# Mutations at the interface of a nanobody and a RelE/ParE family toxin

The target is a RelE/ParE family toxin from a type II toxin-antitoxin system of Actinomycetes. Its site is a largely helical surface, bordered by a strand near the N terminus.

Target sequence: MKTIEAAKDRDGAEQAANFIAKLERSRRRKDRDRIADIAVRFNDFAVNGRLRAPREINDLEDGIKEIKAGDVRLPFYEEQAGGHRGLVRLTHGFSKKQQKCPLKEIRKAIAIRREDQQQ

Starting nanobody (VHH, 121 residues): QVQLVESGGGMVQPGGSLRLSCAASGFTFSDYGMSWVRRAPGKGPEWVSVILWDDGNTSYADSVEGRFTISRDNAKNTLYLQMNSLKPEDTALYYCARPPISRGRDLRVYWGQGTQVTVSS

This is the structural model for those sequences.
Amino acid sequence: MKTIEAAKDRDGAEQAANFIAKLERSRRRKDRDRIADIAVRFNDFAVNGRLRAPREINDLEDGIKEIKAGDVRLPFYEEQAGGHRGLVRLTHGFSKKQQKCPLKEIRKAIAIRREDQQQ
Amino acid sequence: QVQLVESGGGMVQPGGSLRLSCAASGFTFSDYGMSWVRRAPGKGPEWVSVILWDDGNTSYADSVEGRFTISRDNAKNTLYLQMNSLKPEDTALYYCARPPISRGRDLRVYWGQGTQVTVSS
Repeated sequence: MKTIEAAKDRDGAEQAANFIAKLERSRRRKDRDRIADIAVRFNDFAVNGRLRAPREINDLEDGIKEIKAGDVRLPFYEEQAGGHRGLVRLTHGFSKKQQKCPLKEIRKAIAIRREDQQQ
Repeated sequence: QVQLVESGGGMVQPGGSLRLSCAASGFTFSDYGMSWVRRAPGKGPEWVSVILWDDGNTSYADSVEGRFTISRDNAKNTLYLQMNSLKPEDTALYYCARPPISRGRDLRVYWGQGTQVTVSS
């Protein structure tokens, strides 16, 4: 089983958790559907330790991967040091408007990983 | 301390029914999505069903859809799984889980100890 946690940026903000909280506070049907998709994906990943590429997960760049839940994308990295096998650290979340992940989101995930690792 | 305690497991013949319960404490139950997960002998864990913090949003694994019903009673801090038309392949240890999705900000996963369901021919 995998442990899923929100990475902290340099200000201590948990941007992935903030993104999900915004969806849960929304009354829009689309955002409720997004929360349901995220819940299924998170439960499956935490329980099974794997997701099916490319539909459910994708490799991006520099050890950054992304969980795919409908049109929501949740970039993450896996903690490899310190003996916490399977620790998944979500950097942030966004709604994908194009088929390819924008380079700015990959750069943001890399930056947040660096900041999270310095904590 | 988050605690999840499952009950209602047992032995049942194929075609029978069981209702599982999960008593939750140590957190604001109504803020969290909940799930049932099972682990069959010799197999890895399998998610069974998810219910969001309101009763209108449920999801089921293909293998149980139409036979199992997840529900919750927020006033009693209790999660339920009604299992009908049970099959031998439903034999497993069933866990109540608080998955990493909530109205809150806590993305940690918590599990109960599990309750055994055995469907014998």

All structures and binding outcomes here are computational estimates, and none has been measured. Residues are numbered sequentially along each chain, without an antibody numbering scheme.

In the starting model, the binder's framework covers target V40, D44 and V47, CDR2 lies against target I35, and CDR3 reaches across the helices to the strand. Each variant is made from and compared with the parent, the best design up to that point.

## CDR2 and the middle of CDR3

D54E/R103A alters binder D54, which forms a salt bridge with target R32, and binder R103, which rests on target E24 and makes a backbone hydrogen bond to it. Set against the parent, this variant is predicted to be an equivalent binder, and it is not kept. It cannot be placed reliably on the target, so the fate of those contacts is unknown.

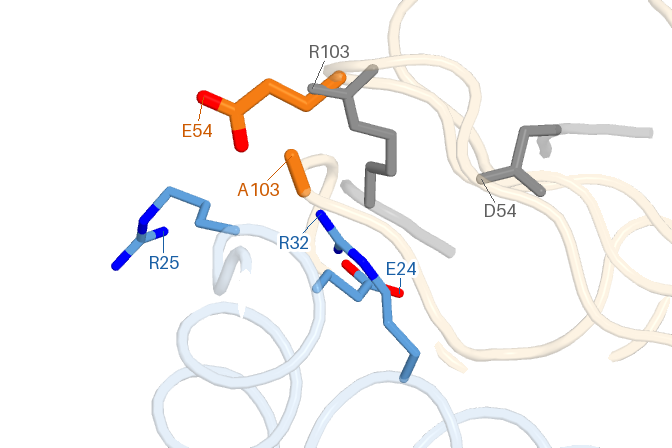
R103A and D54E are shown with old side chains in gray, new ones in orange, and target E24, R25 and R32 in blue. These views use one predicted model apiece and draw its polar contacts as dashes; some don't hold up in repeat predictions, and the text doesn't count them.

N57F/R105G replaces a CDR2 asparagine that grazes target R32 and a CDR3 arginine that lies on target A17 and hydrogen bonds to target N18. With these mutations, the nanobody ends up a stronger predicted binder and becomes the parent. F57 packs against target A36, while G105 only brushes target E14 and A17. Covering a small nonpolar residue with an aromatic ring may help, though the loss of the arginine could also contribute.

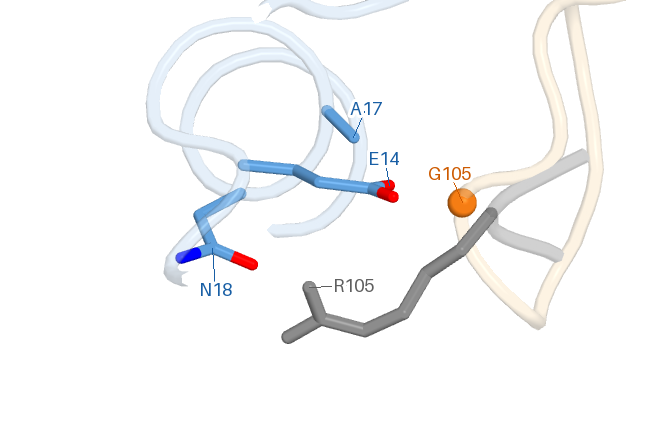
R105G is shown with target E14, A17 and N18.

## The helical face around target F42 and N43

S35R/P100S changes the CDR1 serine that hydrogen bonds to target N43 and the CDR3 proline that sits against target F42. Introduced into the parent, the pair impairs predicted binding. No dependable pose emerges, but arginine may be too large for this position, and serine would give up proline's rigidity and nonpolar surface.

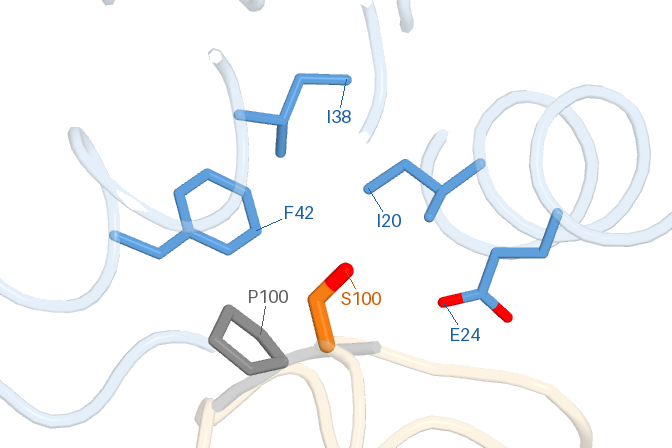
P100S is shown with target I20, E24, I38 and F42.

In F57K/S102F, the binder residues replaced are F57, which covers target A36, and S102, which has a backbone hydrogen bond to target E24. The variant is modelled as a weaker binder than the parent. Its placement is uncertain, so contacts cannot explain the decline, although lysine is plausibly a poorer partner for alanine than phenylalanine is.

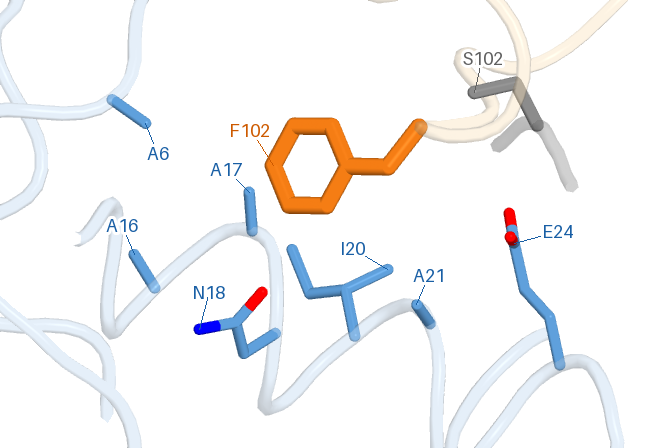
S102F is shown with nearby target residues, including A17, I20, A21 and E24.

A97T/I101S acts on CDR3, where A97 lightly touches target N43 and I101 packs against target E24, I35 and A39. Swap these in and the nanobody is expected to bind much like the parent, which stays in place. The pose shifts: T97 hydrogen bonds to target N43, S101 just reaches target E24, and binder S102 settles on target A21. These new contacts may offset the lost isoleucine packing.

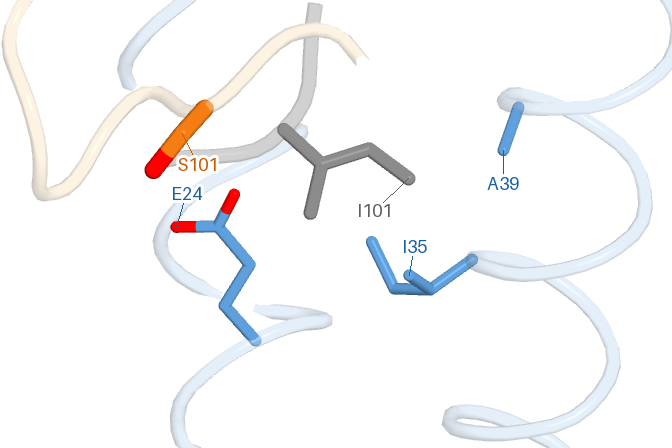
I101S is shown with target E24, I35 and A39.

## CDR3 and the N-terminal strand

S30D/L107K alters binder S30, which has no steady contact, and binder L107, which lies against target A6, A17 and I20. The change reduces computed binding relative to the parent. The variant has no reliable pose. A charge placed among L107's nonpolar neighbors is a plausible cause, but an effect of S30D cannot be excluded.

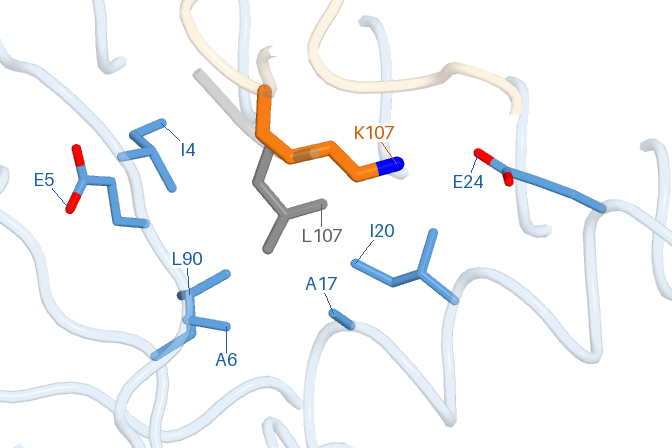
L107K is shown with target I4, E5, A6, A17, I20 and L90.

P99L/V109Q replaces binder P99, in slight contact with target N43, and binder V109, which rests on target A46. Compared with the parent, this variant is predicted to be a far stronger binder, and both mutations are carried forward. L99 packs against target N43, Q109 hydrogen bonds to the backbone of target K2 and I4, and binder I101 gains contact with target I20. Glutamine's amide suits the exposed backbone of a strand, and leucine may fill space that proline left open. Their separate contributions are unresolved.

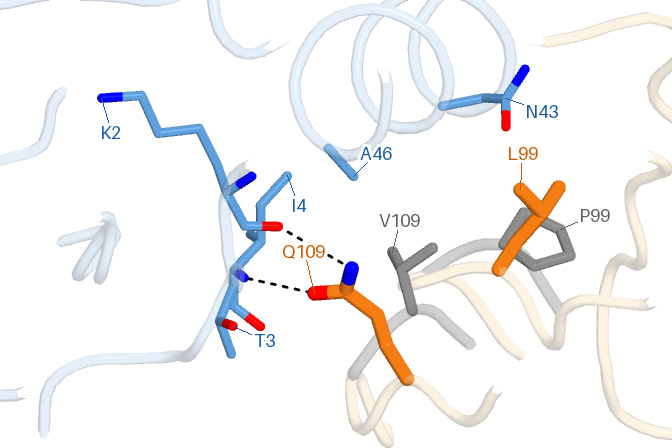
V109Q and P99L are shown with target K2, T3, I4, N43 and A46.

## The CDR2 and CDR3 flanks

F57L/S59N changes two CDR2 residues: F57, which now spans target A36 and V40, and S59, which skims target V40. With this swap, the nanobody ends up a weaker binder in the prediction. L57 retains only target A36, while N59 packs against target V40. A smaller aliphatic side chain and a polar amide probably cover this nonpolar patch less well than one aromatic ring.

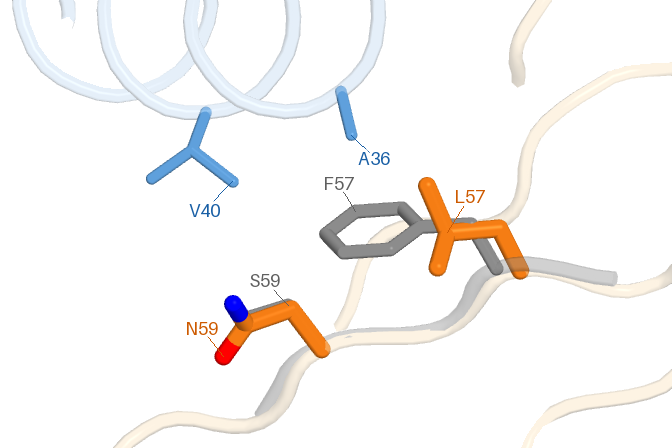
F57L and S59N are shown with target A36 and V40.

L52S/Q109W replaces binder L52, which contacts target A36, and binder Q109, the partner of the target backbone at K2 and I4. Placed in the parent, these mutations severely impair predicted binding. S52 makes no lasting contact, and W109 lies on target N43, A46 and V47 instead of bonding to the strand. Binder R103 also trades its salt bridge with target E24 for a backbone hydrogen bond. The added aromatic packing apparently cannot make up for losses on both flanks.

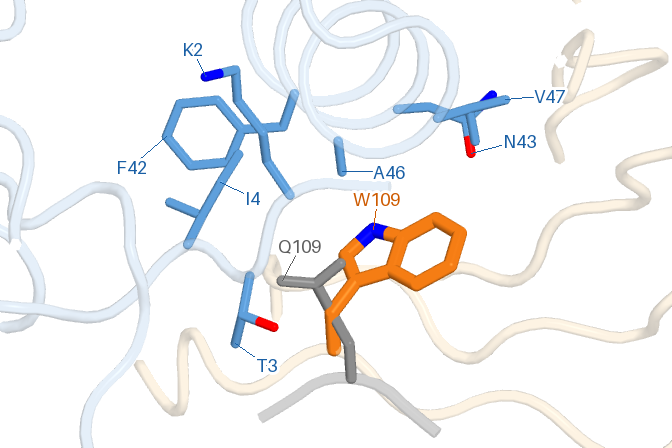
Q109W is shown with target K2, I4, N43, A46 and V47, among others.

R103E/G105Y changes binder R103, which packs against target E24 and forms a salt bridge with it, and binder G105, which grazes target A17 and A21. The variant is computed to be a far weaker binder than the parent. Neither new residue holds a contact, and the pose moves, separating binder P100 from target I4 and binder Q109 from the target backbone. Repulsion between E103 and target E24 is a likely factor, since the earlier variant with an uncharged alanine here was tolerated, albeit in another parent. Tyrosine may also distort the loop.

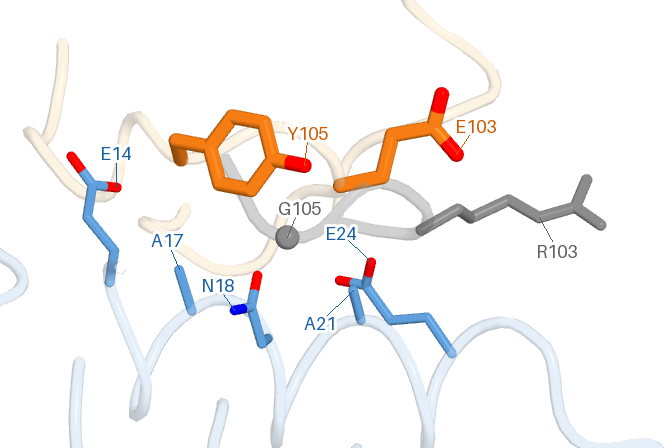
G105Y and R103E are shown with target E14, A17, N18, A21 and E24, with the old binder superimposed on the new pose.

## The center of the site and its rim

S35G/G104S removes the binder serine that hydrogen bonds to target N43 and adds a side chain at binder G104, which just reaches target A21. Swap in this pair and the nanobody is predicted to bind more strongly, making it the new parent. G35 has no steady contact, and S104 only brushes target A17 and A21. Elsewhere, binder L107 gains packing against target F42, while binder W47 loses packing against target D44. These contacts do not clearly explain the gain, which may reflect a small adjustment in fit.

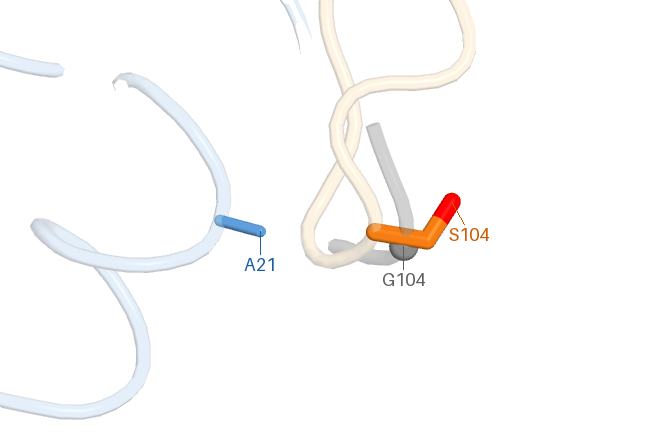
G104S is shown with target A21.

S59Y/L107K alters binder S59, at the edge of target V40, and binder L107, now seated against target I4, E5, A6 and F42. In the parent, this change sharply lowers modelled binding. K107 packs only against target A17, and binder Q109 loses its bond to target I4. Y59 takes over target A36, while binder F57 leaves target A36 and V40 for R32. Both variants carrying L107K fare poorly, suggesting a need for a nonpolar residue there, though displacement of F57 may also matter.

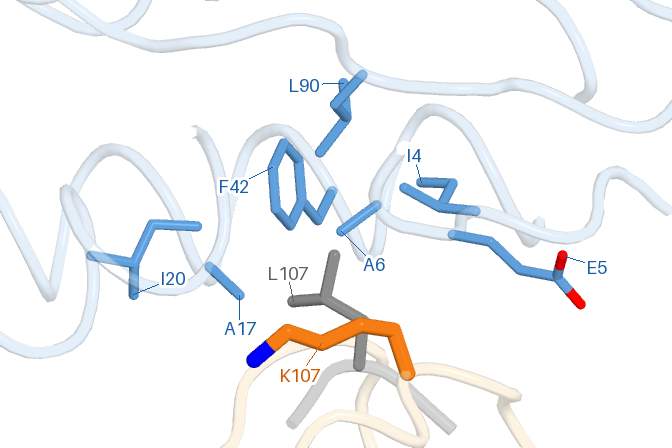
L107K is shown with target I4, E5, A6, A17, I20, F42 and L90.

V50S/S104F replaces binder V50, which leans on target N43, and binder S104, in light contact with target A17 and A21. Set against the parent, the variant is a much weaker predicted binder. S50 hydrogen bonds to target N43, and F104 scarcely meets target A21. Binder W47 loses its hydrogen bond to target D44, and binder F57 and I101 lose target V40 and I38, respectively. Valine may support the surrounding packing better than serine, and the new ring seems to find little surface to cover.

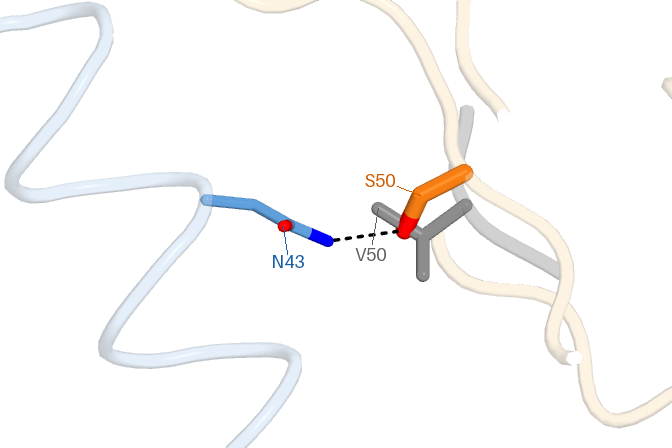
V50S is shown with target N43.

## The nonpolar surface from target I20 to F42

I101T/R103Q changes binder I101, which nestles among target I20, I38 and A39, and binder R103, the salt-bridge partner of target E24. With both mutations, the nanobody is expected to bind far more weakly. T101 merely grazes target E24, and Q103 makes a backbone hydrogen bond to it in place of the charge pair. Binder W47, F57 and P100 lose target V47, V40 and I4, respectively. New contacts from binder W47 to target D44 and binder S102 to target E24 apparently do not compensate.

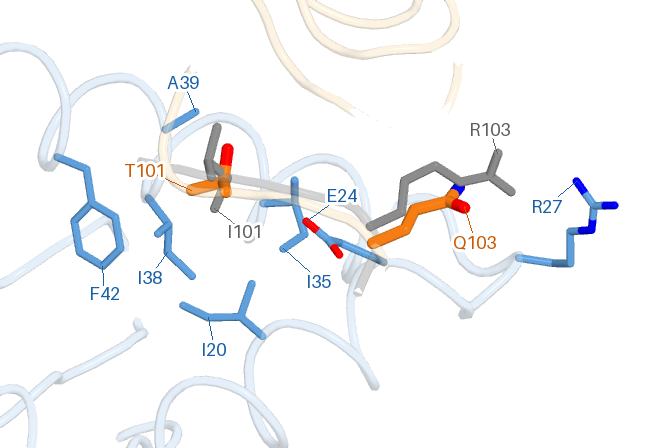
I101T and R103Q are shown with target residues including I20, E24, I38 and A39.

V50Q/I101Y puts larger side chains at binder V50, beside target N43, and binder I101, against target I20, I38 and A39. Introduced into the parent, the pair greatly impairs computed binding. In the shifted pose, Q50 hardly touches target I35, and Y101 lies on target E24 with a backbone hydrogen bond. The binder's framework loses contacts with target M1, D44 and V47. One or both replacements may be too bulky or polar for the original fit.

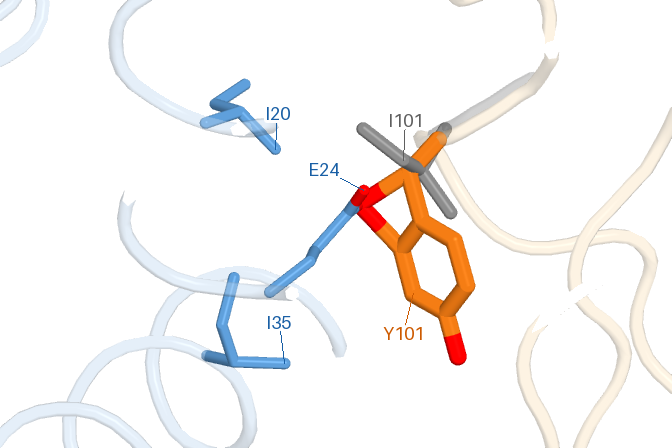
I101Y is shown with target I20, E24 and I35, with the old binder superimposed on the new pose.

I101V/G105K shortens the same isoleucine and replaces binder G105, which lightly touches target A17, I20 and A21. This variant is predicted to be a far weaker binder than the parent. V101 only skims target E24, K105 hydrogen bonds to target N18, and the pose shifts, costing binder P45, W47 and L107 their respective contacts with target M1, D44 and F42. Valine may underfill the nonpolar site, or lysine may draw the loop out of position.

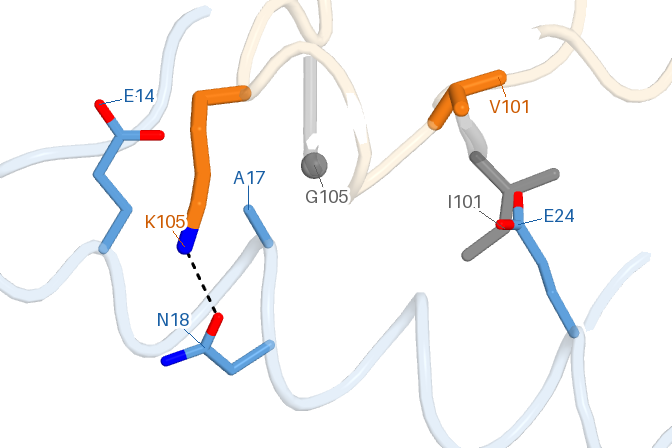
I101V and G105K are shown with target E14, A17, N18 and E24, with the old binder superimposed on the new pose.

V50Y/L107E replaces binder V50, which contacts target N43, and binder L107, which covers target I4, E5, A6 and F42. Swap these in and the nanobody ends up a much weaker binder in the model. No trustworthy pose is available to explain this. Tyrosine could crowd the center, and glutamate would bring a negative charge to a mostly nonpolar patch beside target E5.

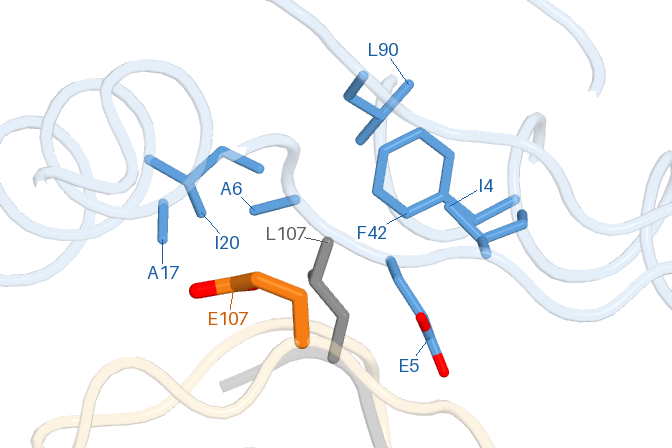
L107E is shown with target I4, E5, A6, A17, I20, F42 and L90.

## The interface as a whole

The best design is S35G/N57F/P99L/G104S/R105G/V109Q. It is predicted to bind far more strongly than the starting nanobody, and its interface is modelled with confidence.

Final sequence: QVQLVESGGGMVQPGGSLRLSCAASGFTFSDYGMGWVRRAPGKGPEWVSVILWDDGFTSYADSVEGRFTISRDNAKNTLYLQMNSLKPEDTALYYCARLPISRSGDLRQYWGQGTQVTVSS

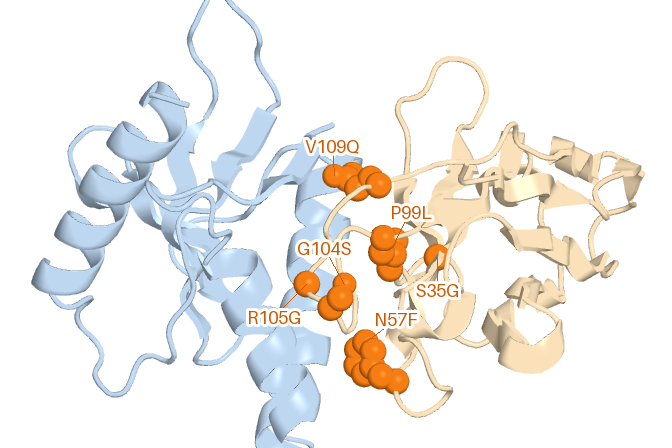
The final complex is shown with the target in pale blue, the binder in pale orange, and side chains that differ from the start as orange spheres.

The predictions favor a broad nonpolar surface with a few well-placed polar contacts. In CDR3, L99 lies on target N43, P100 and L107 cover target I4 and F42, and I101 fits among target I20, I38 and A39. In CDR2, they favor a compact V50 against target N43, nonpolar L52 and W53 around target I35, and an aromatic F57 over target A36 and V40. Framework V37, P45, W47 and W111 cover the patch formed by target M1 and V47. The favored polar contacts join binder Q109 to the target strand's backbone, binder R103 to target E24, and binder W47 to target D44. Small residues are preferred at binder positions 35, 104 and 105.

The predictions disfavor charge at binder position 107, an acidic residue at 103, polar or bulky replacements at 50, and tryptophan at 109. They also favor keeping binder I101, whose replacement was tolerated only in an early parent, alongside new contacts. Because every variant carries two mutations, these preferences for individual positions remain inferences.